Designing an antibody Fv against a Fructobacillus glutaredoxin

The target is a glutaredoxin from Fructobacillus, a member of a family of small proteins known for thiol-disulfide exchange.

Target sequence: MLKLYTRRTCAECAATKLYLKTKKVDYEEISLDKNPDLYDRFKAEGKKRTPIVESSIGDWLGFSPKKLSEYAQSLS

The site combines a largely nonpolar stretch of helix with neighboring loops rich in basic residues. The binder is an antibody Fv, made of a heavy and a light variable domain.

Starting design: VH: QVQLVQSGAEVKKPGASVKVSCKASGYTDDDQPLHWVRQAPGQGLEWMGYIFMGVDFTKYNEKFKGKATMTSDTSASTAYMELSSLRSDDTAVYYCARESDGLGGLSYWGQGTTVTVSS VL: DIVMTQSPSTLSASVGDRVTITCKASQSIKDFLAWYQQKPGKAPKLLISDASSQQSGVPSRFSGSGSGTEFTLTISSLQPDDFATYFCQQYWQIPSTFGQGTKLEIK

Predicted starting complex, target first:
């Protein structure tokens, strides 16, 4: 299942969630605002841009329609 | 390299409307929001909202709902902002701007479009 | 809306001076703050994001600090190119809001 790590007022997070919901793709949302130690770890790894996306086809940062489409197709 | 080029200055009478354009080049696609920010003469900056061009997803500052309408033409890599029922206090420089890699700051700015509303 | 208040509104300084500009938020914004430089007739230029992260290509004399409600932009040794207006911006809450600006003038 795709994991989506989000932060407050993140525009790309909102767009990613809308995309996934519109395509009826399941995902798990993890709020970095409610998990500050986890966010500090991601930042130490150089992962500052949100959403942080972890999936079976690979990981990426930000809103990527290309990657999201690729992921959705992999579920077929 | 992202570049944002805006349409030229506009002079309008009260009650008219205006449509400002922002053409993006160097875009990889529509995966980051394009923001609109205004600056009245001698004043600070006001955030108006953002649009994702490819998915037509918008978010407005409530202050500008009903005044501003943000749209896009993905085939032209161009975002638009239409201001309706113009008043003299709509006189400002209007900027389009983009974040860098989803970081919170606005790293790329258009040159600005001056809209002057005078009787 | 989160109100961002900058101080001072105007600052006079000389080349080589160390200057500090303060931005206060009406509520906690954690580190969701950016600093911009703007020269007359030009678009703002991003200097600092996330309170302390320097933008690529920005001179090292510019630094940002703070979290919560109080933030500072420091210019460690003013250069002639640094005379401009500076704005802070919060993006913790929609609508995003800017401070009113600090004009840095040559003394």
């Amino acid at each position: 299942m795709l994991k989506l790590y989000t932060r407050r007022t993140c525009a790309e997070c909102a767009a990613t969630k809308l995309y996934l919901k519109t395509k009826k793709v399941d995902y798990e949302e993890i709020s970095l605002d409610k998990n500050p130690d986890l966010y500090d770890r991601f930042k130490a790894e150089g992962k500052k841009r949100t959403p942080i996306v972890e999936s079976s086809i690979g990981d990426w940062l930000g809103f990527s329609p290309k990657k999201l489409s690729e992921y959705a197709q992999s579920l077929s | 390299q992202v570049q944002l080029v805006q349409s030229g200055a506009e002079v309008k009478k009260p009650g008219a409307s205006v449509k400002v354009s922002c053409k993006a080049s160097g875009y990889t696609d529509d995966d980051q929001p394009l923001h609109w920010v205004r600056q009245a003469p001698g004043q600070g900056l006001e955030w108006m909202g953002y649009i994702f061009m490819g998915v037509d997803f918008t978010k407005y500052n409530e202050k500008f709902k009903g005044k501003a309408t943000m749209t896009s033409d993905t085939s032209a890599s161009t975002a638009y902002m239409e201001l309706s029922s113009l008043r003299s206090d709509d006189t400002a420089v209007y900027y389009c701007a983009r974040e860098s890699d989803g970081l919170g700051g606005l790293s790329y700015w258009g040159q600005g479009t001056t809209v002057t509303v005078s009787s | 809306d989160i109100v961002m208040t900058q101080s001072p509104s105007t600052l006079s300084a000389s080349v080589g001076d160390r200057v500090t500009i303060t931005c206060k938020a009406s509520q906690s914004i954690k580190d969701f703050l950016a600093w911009y430089q703007q020269k007359p007739g030009k678009a703002p230029k991003l200097l600092i994001s996330d309170a302390s992260s320097q933008q690529s290509g920005v001179p090292s004399r510019f630094s940002g600090s703070g979290s919560g409600t109080e933030f500072t932009l420091t210019i460690s040794s003013l250069q002639p190119d640094d005379f401009a207006t500076y704005f802070c911006q919060q993006y913790w809450q929609i609508p995003s809001t800017f401070g009113q600006g600090t004009k840095l003038e040559i003394k």

Binder residues carry the prefix H: for the heavy chain or L: for the light chain, and residues without a prefix belong to the target. Numbering is sequential along each chain and follows no antibody scheme.

The target's helices contribute Ala11, Glu12, Ala14, Ala15, Leu18, Tyr39 and Lys43 to the site, and its loops contribute Arg7, Arg8, Thr9, Cys10, Asp33, Lys48, Arg49 and Phe63. At the start, the heavy chain covers the helix from Ala11 to Leu18 and reaches Arg49, Phe63 and Pro65, while the light chain meets the loop from Arg7 to Thr9.

Each trial alters the best design so far, called the incumbent, and is compared with it. All structures and binding outcomes here are computed, and none has been tested by experiment.

Trial 1. The variant with aspartate in place of L:Phe32 has far lower predicted affinity than the incumbent. In CDR-L1, the phenylalanine rests against Arg7, whereas the variant cannot be placed reliably on the target. An acid might seem a natural partner for arginine, but arginine also has a flat guanidinium group and an aliphatic stem, both of which pack well against rings. Losing that packing is a plausible cause.

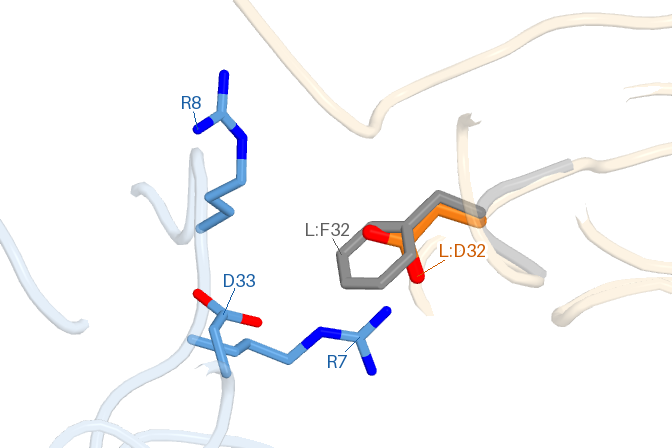
Aspartate (orange) in place of L:Phe32 (gray), laid onto the earlier design's pose, with the target's Arg7, Arg8 and Asp33 in blue. Only one of the repeated predictions is pictured each time, with dashes for its possible hydrogen bonds; a bond that most other predictions lack is treated as absent in the text.

Trial 2. For valine in place of H:Leu103 together with methionine in place of L:Gln93, the predicted verdict on binding is strongly unfavorable. The leucine, in CDR-H3, only grazes Lys48, and the glutamine, in CDR-L3, is in marginal contact with Arg8 and Thr9. The variant yields no dependable model of the complex. Such light contacts do not explain so large a loss, and the blame cannot be assigned to either replacement alone.

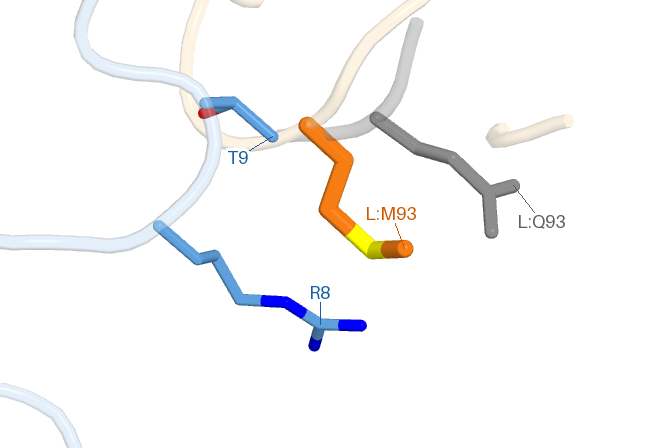
Methionine in place of L:Gln93, with the target's Arg8 and Thr9.

Trial 3. With leucine in place of L:Trp92, binding is expected to be severely compromised. This CDR-L3 tryptophan lies against Arg8 and forms a backbone hydrogen bond with it. With leucine, the binding arrangement becomes uncertain. Leucine is still hydrophobic and has the same backbone groups, so the result suggests that the broad, flat indole matters in its own right.

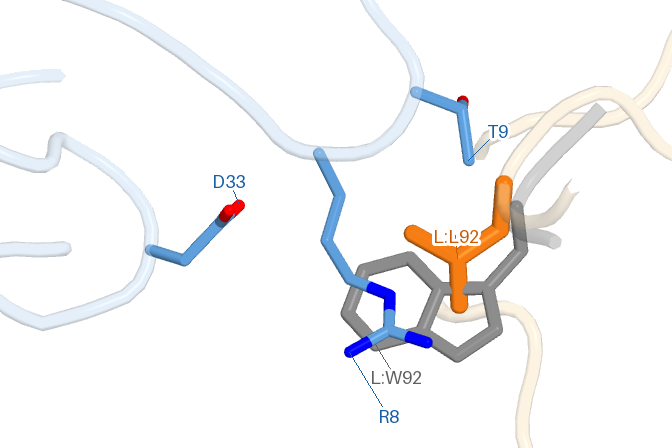
Leucine in place of L:Trp92, laid onto the earlier design's pose, with the target's Arg8, Thr9 and Asp33.

Trial 4. The binder receives tyrosine in place of L:Trp92, and the computed outcome is a steep decline in binding. Again there is no trustworthy complex from which to read new contacts. Tyrosine offers Arg8 an aromatic face, but a smaller one of a different shape. Taken with the leucine result, this implies that neither hydrophobicity nor aromaticity alone reproduces what tryptophan does here.

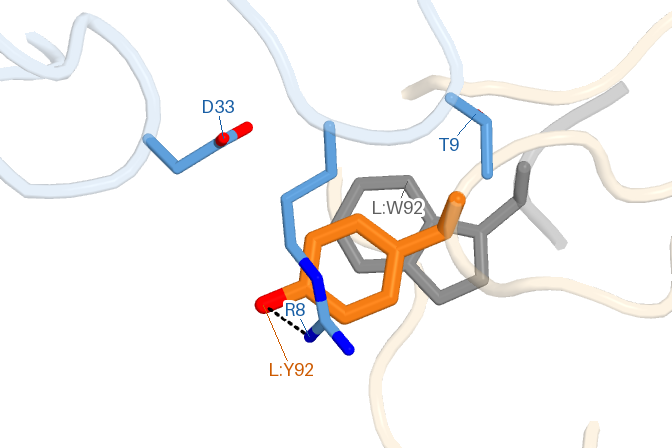
Tyrosine in place of L:Trp92, with the target's Arg8, Thr9 and Asp33.

Trial 5. Predicted binding with glutamine in place of H:Gly102 worsens greatly. The glycine, in CDR-H3, just brushes Arg49, and the variant has no well-defined position on the target. That faint contact explains little. Glycine fits tight spaces and allows backbone angles that other residues resist, so a side chain here may crowd or reshape the loop.

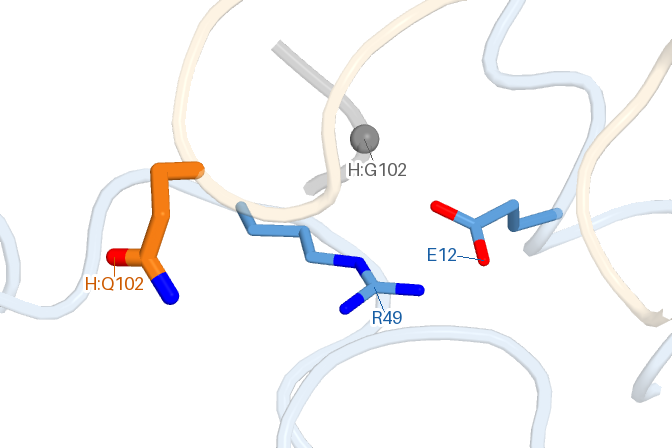
Glutamine in place of H:Gly102, laid onto the earlier design's pose, with the target's Glu12 and Arg49.

Trial 6. The variant with arginine in place of H:Phe57 has much lower modeled affinity than the incumbent. From CDR-H2, the phenylalanine covers Ala14, Ala15 and Leu18, a nonpolar patch on the helix. No convincing complex emerges with arginine. The patch offers a charged group nothing to pair with, so arginine probably cannot recover the cost of shedding its water there.

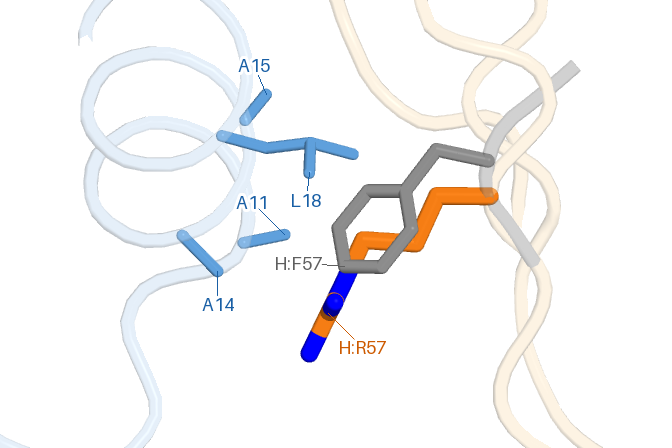
Arginine in place of H:Phe57, with the target's Ala11, Ala14, Ala15 and Leu18.

Trial 7. For threonine in place of L:Asp31, the computed verdict on binding is strongly unfavorable. This CDR-L1 aspartate has no persistent contact with the target, and the variant's placement is uncertain, so contacts do not account for the result. The negative charge might help at a distance from a basic site, or the side chain might support its own loop.

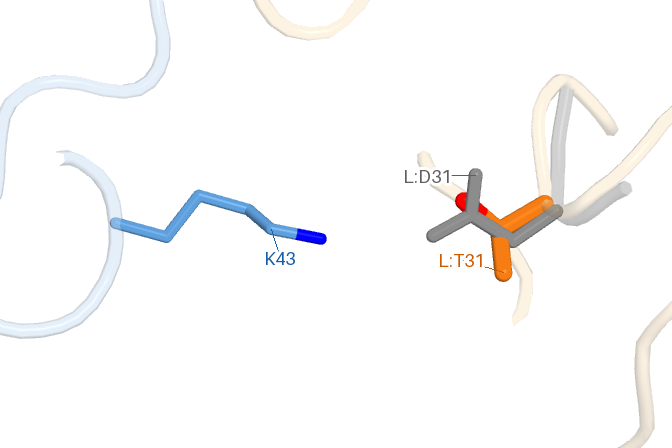
Threonine in place of L:Asp31, laid onto the earlier design's pose, with the target's Lys43.

Trial 8. With glutamate in place of L:Asp50, binding is predicted to be badly compromised. The aspartate, in CDR-L2, forms a salt bridge with Arg7, while the variant gives no reliable bound structure. Glutamate keeps the charge but carries it one methylene farther out. In this incumbent, at least, keeping the charge is apparently not enough.

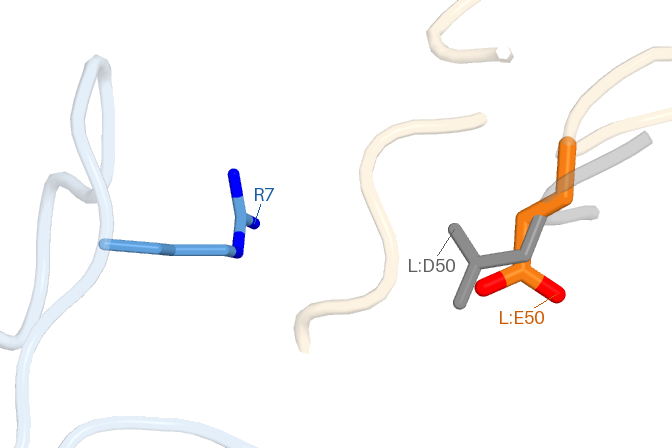
Glutamate in place of L:Asp50, with the target's Arg7.

Trial 9. The binder receives tryptophan in place of H:Phe57, and the predicted outcome is a large decline in binding. Where phenylalanine sits on Ala14, Ala15 and Leu18, the tryptophan variant has no contacts that can be trusted. Since both a charged side chain and a larger aromatic one fare poorly, this patch seems to favor the size and shape of a phenyl ring as well as its nonpolar character.

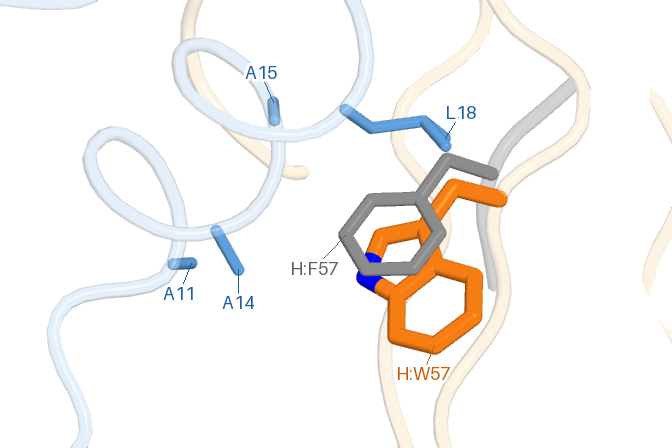
Tryptophan in place of H:Phe57, laid onto the earlier design's pose, with the target's Ala11, Ala14, Ala15 and Leu18.

Trial 10. Modeled binding with lysine in place of L:Phe32 worsens sharply. The ring that lies against Arg7 is gone, and the Fv finds no clear orientation on the target. Repulsion between lysine and arginine could contribute, but aspartate does badly here too. The simpler inference is that both variants miss the ring's packing.

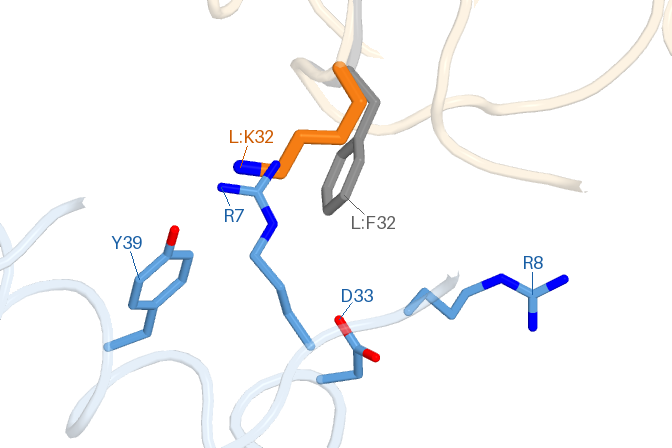
Lysine in place of L:Phe32, laid onto the earlier design's pose, with the target's Arg7, Arg8, Asp33 and Tyr39.

Trial 11. The variant with tyrosine in place of L:Ile94 has higher predicted affinity than the incumbent. The isoleucine, in CDR-L3, hardly reaches Thr9. Tyrosine packs against that residue and hydrogen-bonds to its backbone. Loops often leave backbone groups free to take a partner, and a longer side chain ending in a hydroxyl appears well suited to reach one. This variant becomes the incumbent.

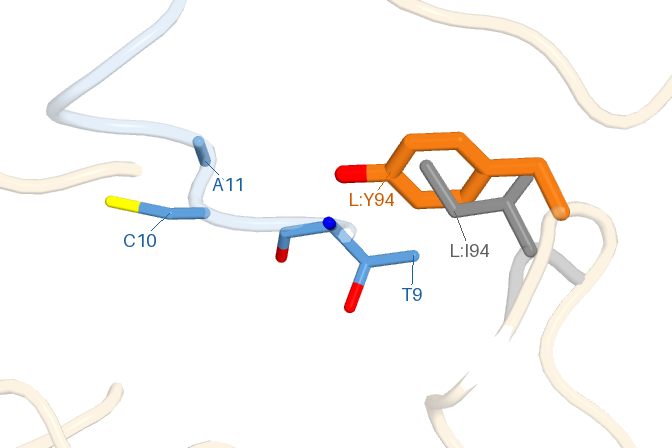
Tyrosine in place of L:Ile94, with the target's Thr9, Cys10 and Ala11.

Trial 12. For serine in place of L:Trp92, the modeled verdict on binding is unfavorable. Tryptophan's packing and backbone hydrogen bond with Arg8 give way to a backbone hydrogen bond with Thr9. Elsewhere, L:Phe32 loses the contact it makes with Arg8 in the incumbent, and the salt bridge between L:Asp50 and Arg7 breaks. The indole may therefore help hold the light chain in register with this loop, a reading that also fits the leucine and tyrosine results.

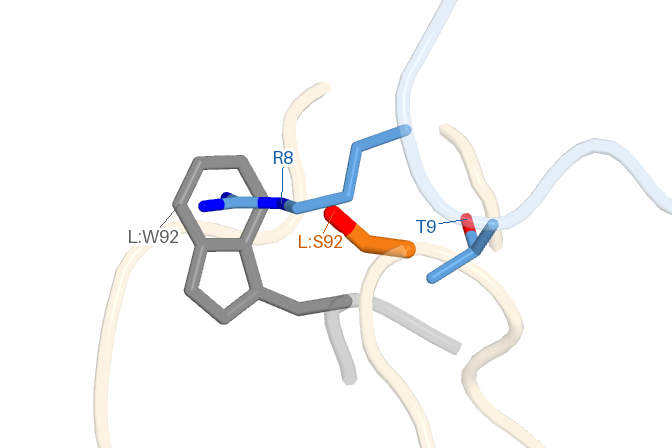
Serine in place of L:Trp92, with the target's Arg8 and Thr9.

Trial 13. With tyrosine in place of H:Gly54, binding is expected to be greatly improved. Neither residue makes lasting contact with the target, so the contacts leave the gain unexplained. The position lies in CDR-H2 near H:Phe52, H:Val55 and H:Phe57, which together cover the helix and Phe63. Replacing a flexible glycine could steady that loop, though this is conjecture. The new incumbent carries both H:Tyr54 and L:Tyr94.

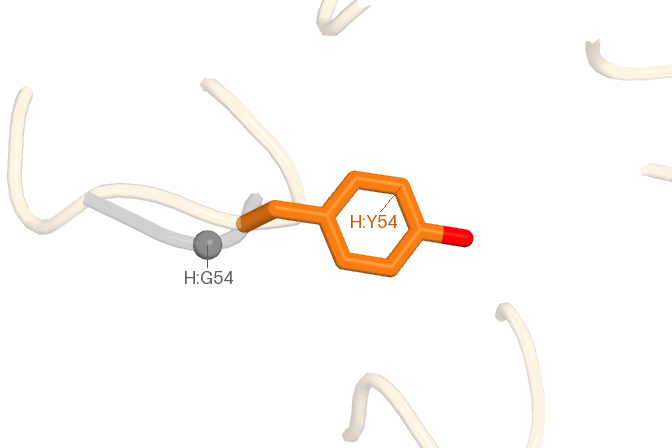
Tyrosine in place of H:Gly54, with no target residue near enough to be drawn.

Trial 14. The current incumbent receives glutamate in place of L:Asp50, and the computed outcome is essentially no change in binding. Glutamate keeps the salt bridge with Arg7, adds another with Lys43 and hydrogen-bonds to Tyr39. The cost of ordering and desolvating these side chains may offset the added contacts. The same replacement fares far worse in trial 8, so its effect seems to depend on the rest of the design. The incumbent keeps aspartate.

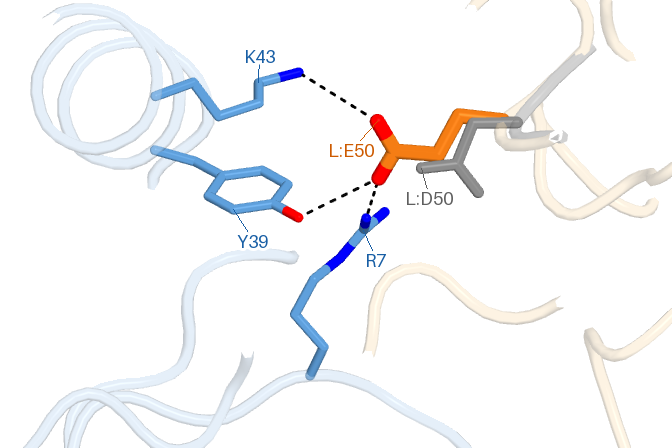
Glutamate in place of L:Asp50, with the target's Arg7, Tyr39 and Lys43.

Trial 15. With arginine in place of H:Gln32 and tryptophan in place of L:Ser96, predicted binding improves. In CDR-H1, arginine lies against Arg49 as glutamine does, but brings like charges close together. In CDR-L3, serine has no regular partner on the target, whereas tryptophan packs against Thr9 and hydrogen-bonds to it. The tryptophan's chemistry is easier to rationalize, but neither replacement is tested alone, so the gain belongs to the pair. Both are carried forward.

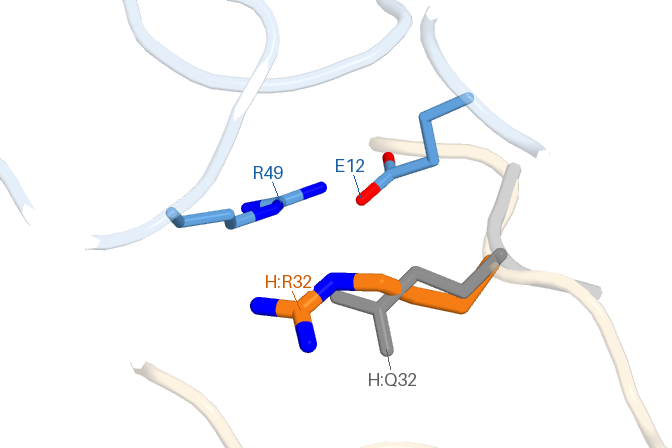
Arginine in place of H:Gln32, with the target's Glu12 and Arg49.

Trial 16. The variant with valine in place of H:Tyr50 has far lower predicted affinity than the incumbent. The tyrosine, in CDR-H2, rests on Ala11, while the shorter valine makes no consistent contact. H:Phe57 also loses its packing against Ala15 and Leu18, which suggests that the tyrosine helps seat neighboring residues on the helix. The incumbent keeps tyrosine.

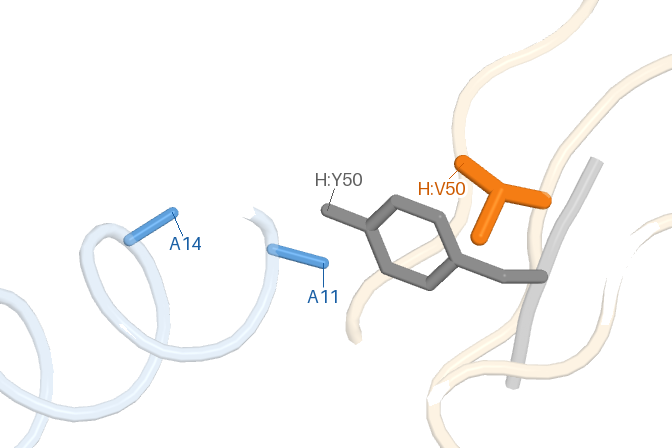
Valine in place of H:Tyr50, with the target's Ala11 and Ala14.

The best design overall is the one from trial 15. It has tyrosine in place of L:Ile94, tyrosine in place of H:Gly54, arginine in place of H:Gln32 and tryptophan in place of L:Ser96. Its predicted binding is far better than that of the starting design, and its interface is modeled with confidence.

Final design: VH: QVQLVQSGAEVKKPGASVKVSCKASGYTDDDRPLHWVRQAPGQGLEWMGYIFMYVDFTKYNEKFKGKATMTSDTSASTAYMELSSLRSDDTAVYYCARESDGLGGLSYWGQGTTVTVSS VL: DIVMTQSPSTLSASVGDRVTITCKASQSIKDFLAWYQQKPGKAPKLLISDASSQQSGVPSRFSGSGSGTEFTLTISSLQPDDFATYFCQQYWQYPWTFGQGTKLEIK

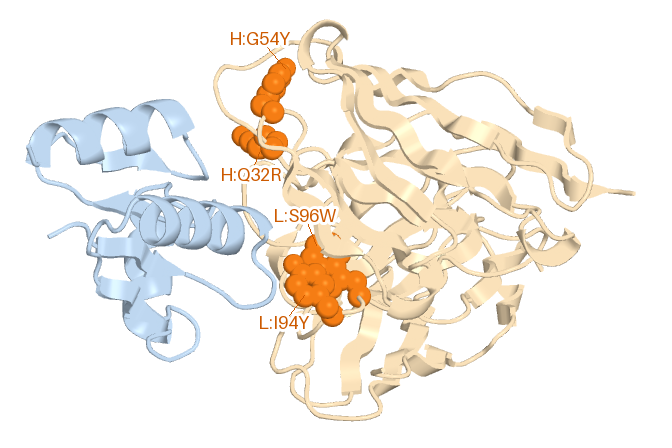
The whole final complex, with the target in pale blue, the binder in pale orange and the side chains that differ from the start as orange spheres.

Along the target's loop from Arg7 to Thr9, the predictions favor aromatic side chains supported by hydrogen bonds. L:Phe32 lies against Arg7 and Arg8, L:Trp92 covers Arg8, and Thr9 is met by L:Tyr94, L:Trp96 and a backbone hydrogen bond with L:Tyr91. Arg7 also pairs with an acid at L:50, where aspartate is the safer choice and glutamate is tolerated only in a later design.

On the helix and Phe63, the predictions favor closely fitted, largely nonpolar packing from H:Tyr50 and H:Phe57, accompanied by H:Pro33, H:Phe52 and H:Val55, which are not varied here. They also favor tyrosine at H:54, despite its lack of steady contact, and H:Arg32 when introduced with L:Trp96.

The predictions argue against trading the rings of L:Phe32 or H:Phe57 for charges, shrinking L:Trp92 or H:Tyr50, and enlarging H:Phe57. They also favor keeping H:Gly102, L:Asp31 and the pair H:Leu103 and L:Gln93, which show that a residue with little direct contact is not necessarily free to change.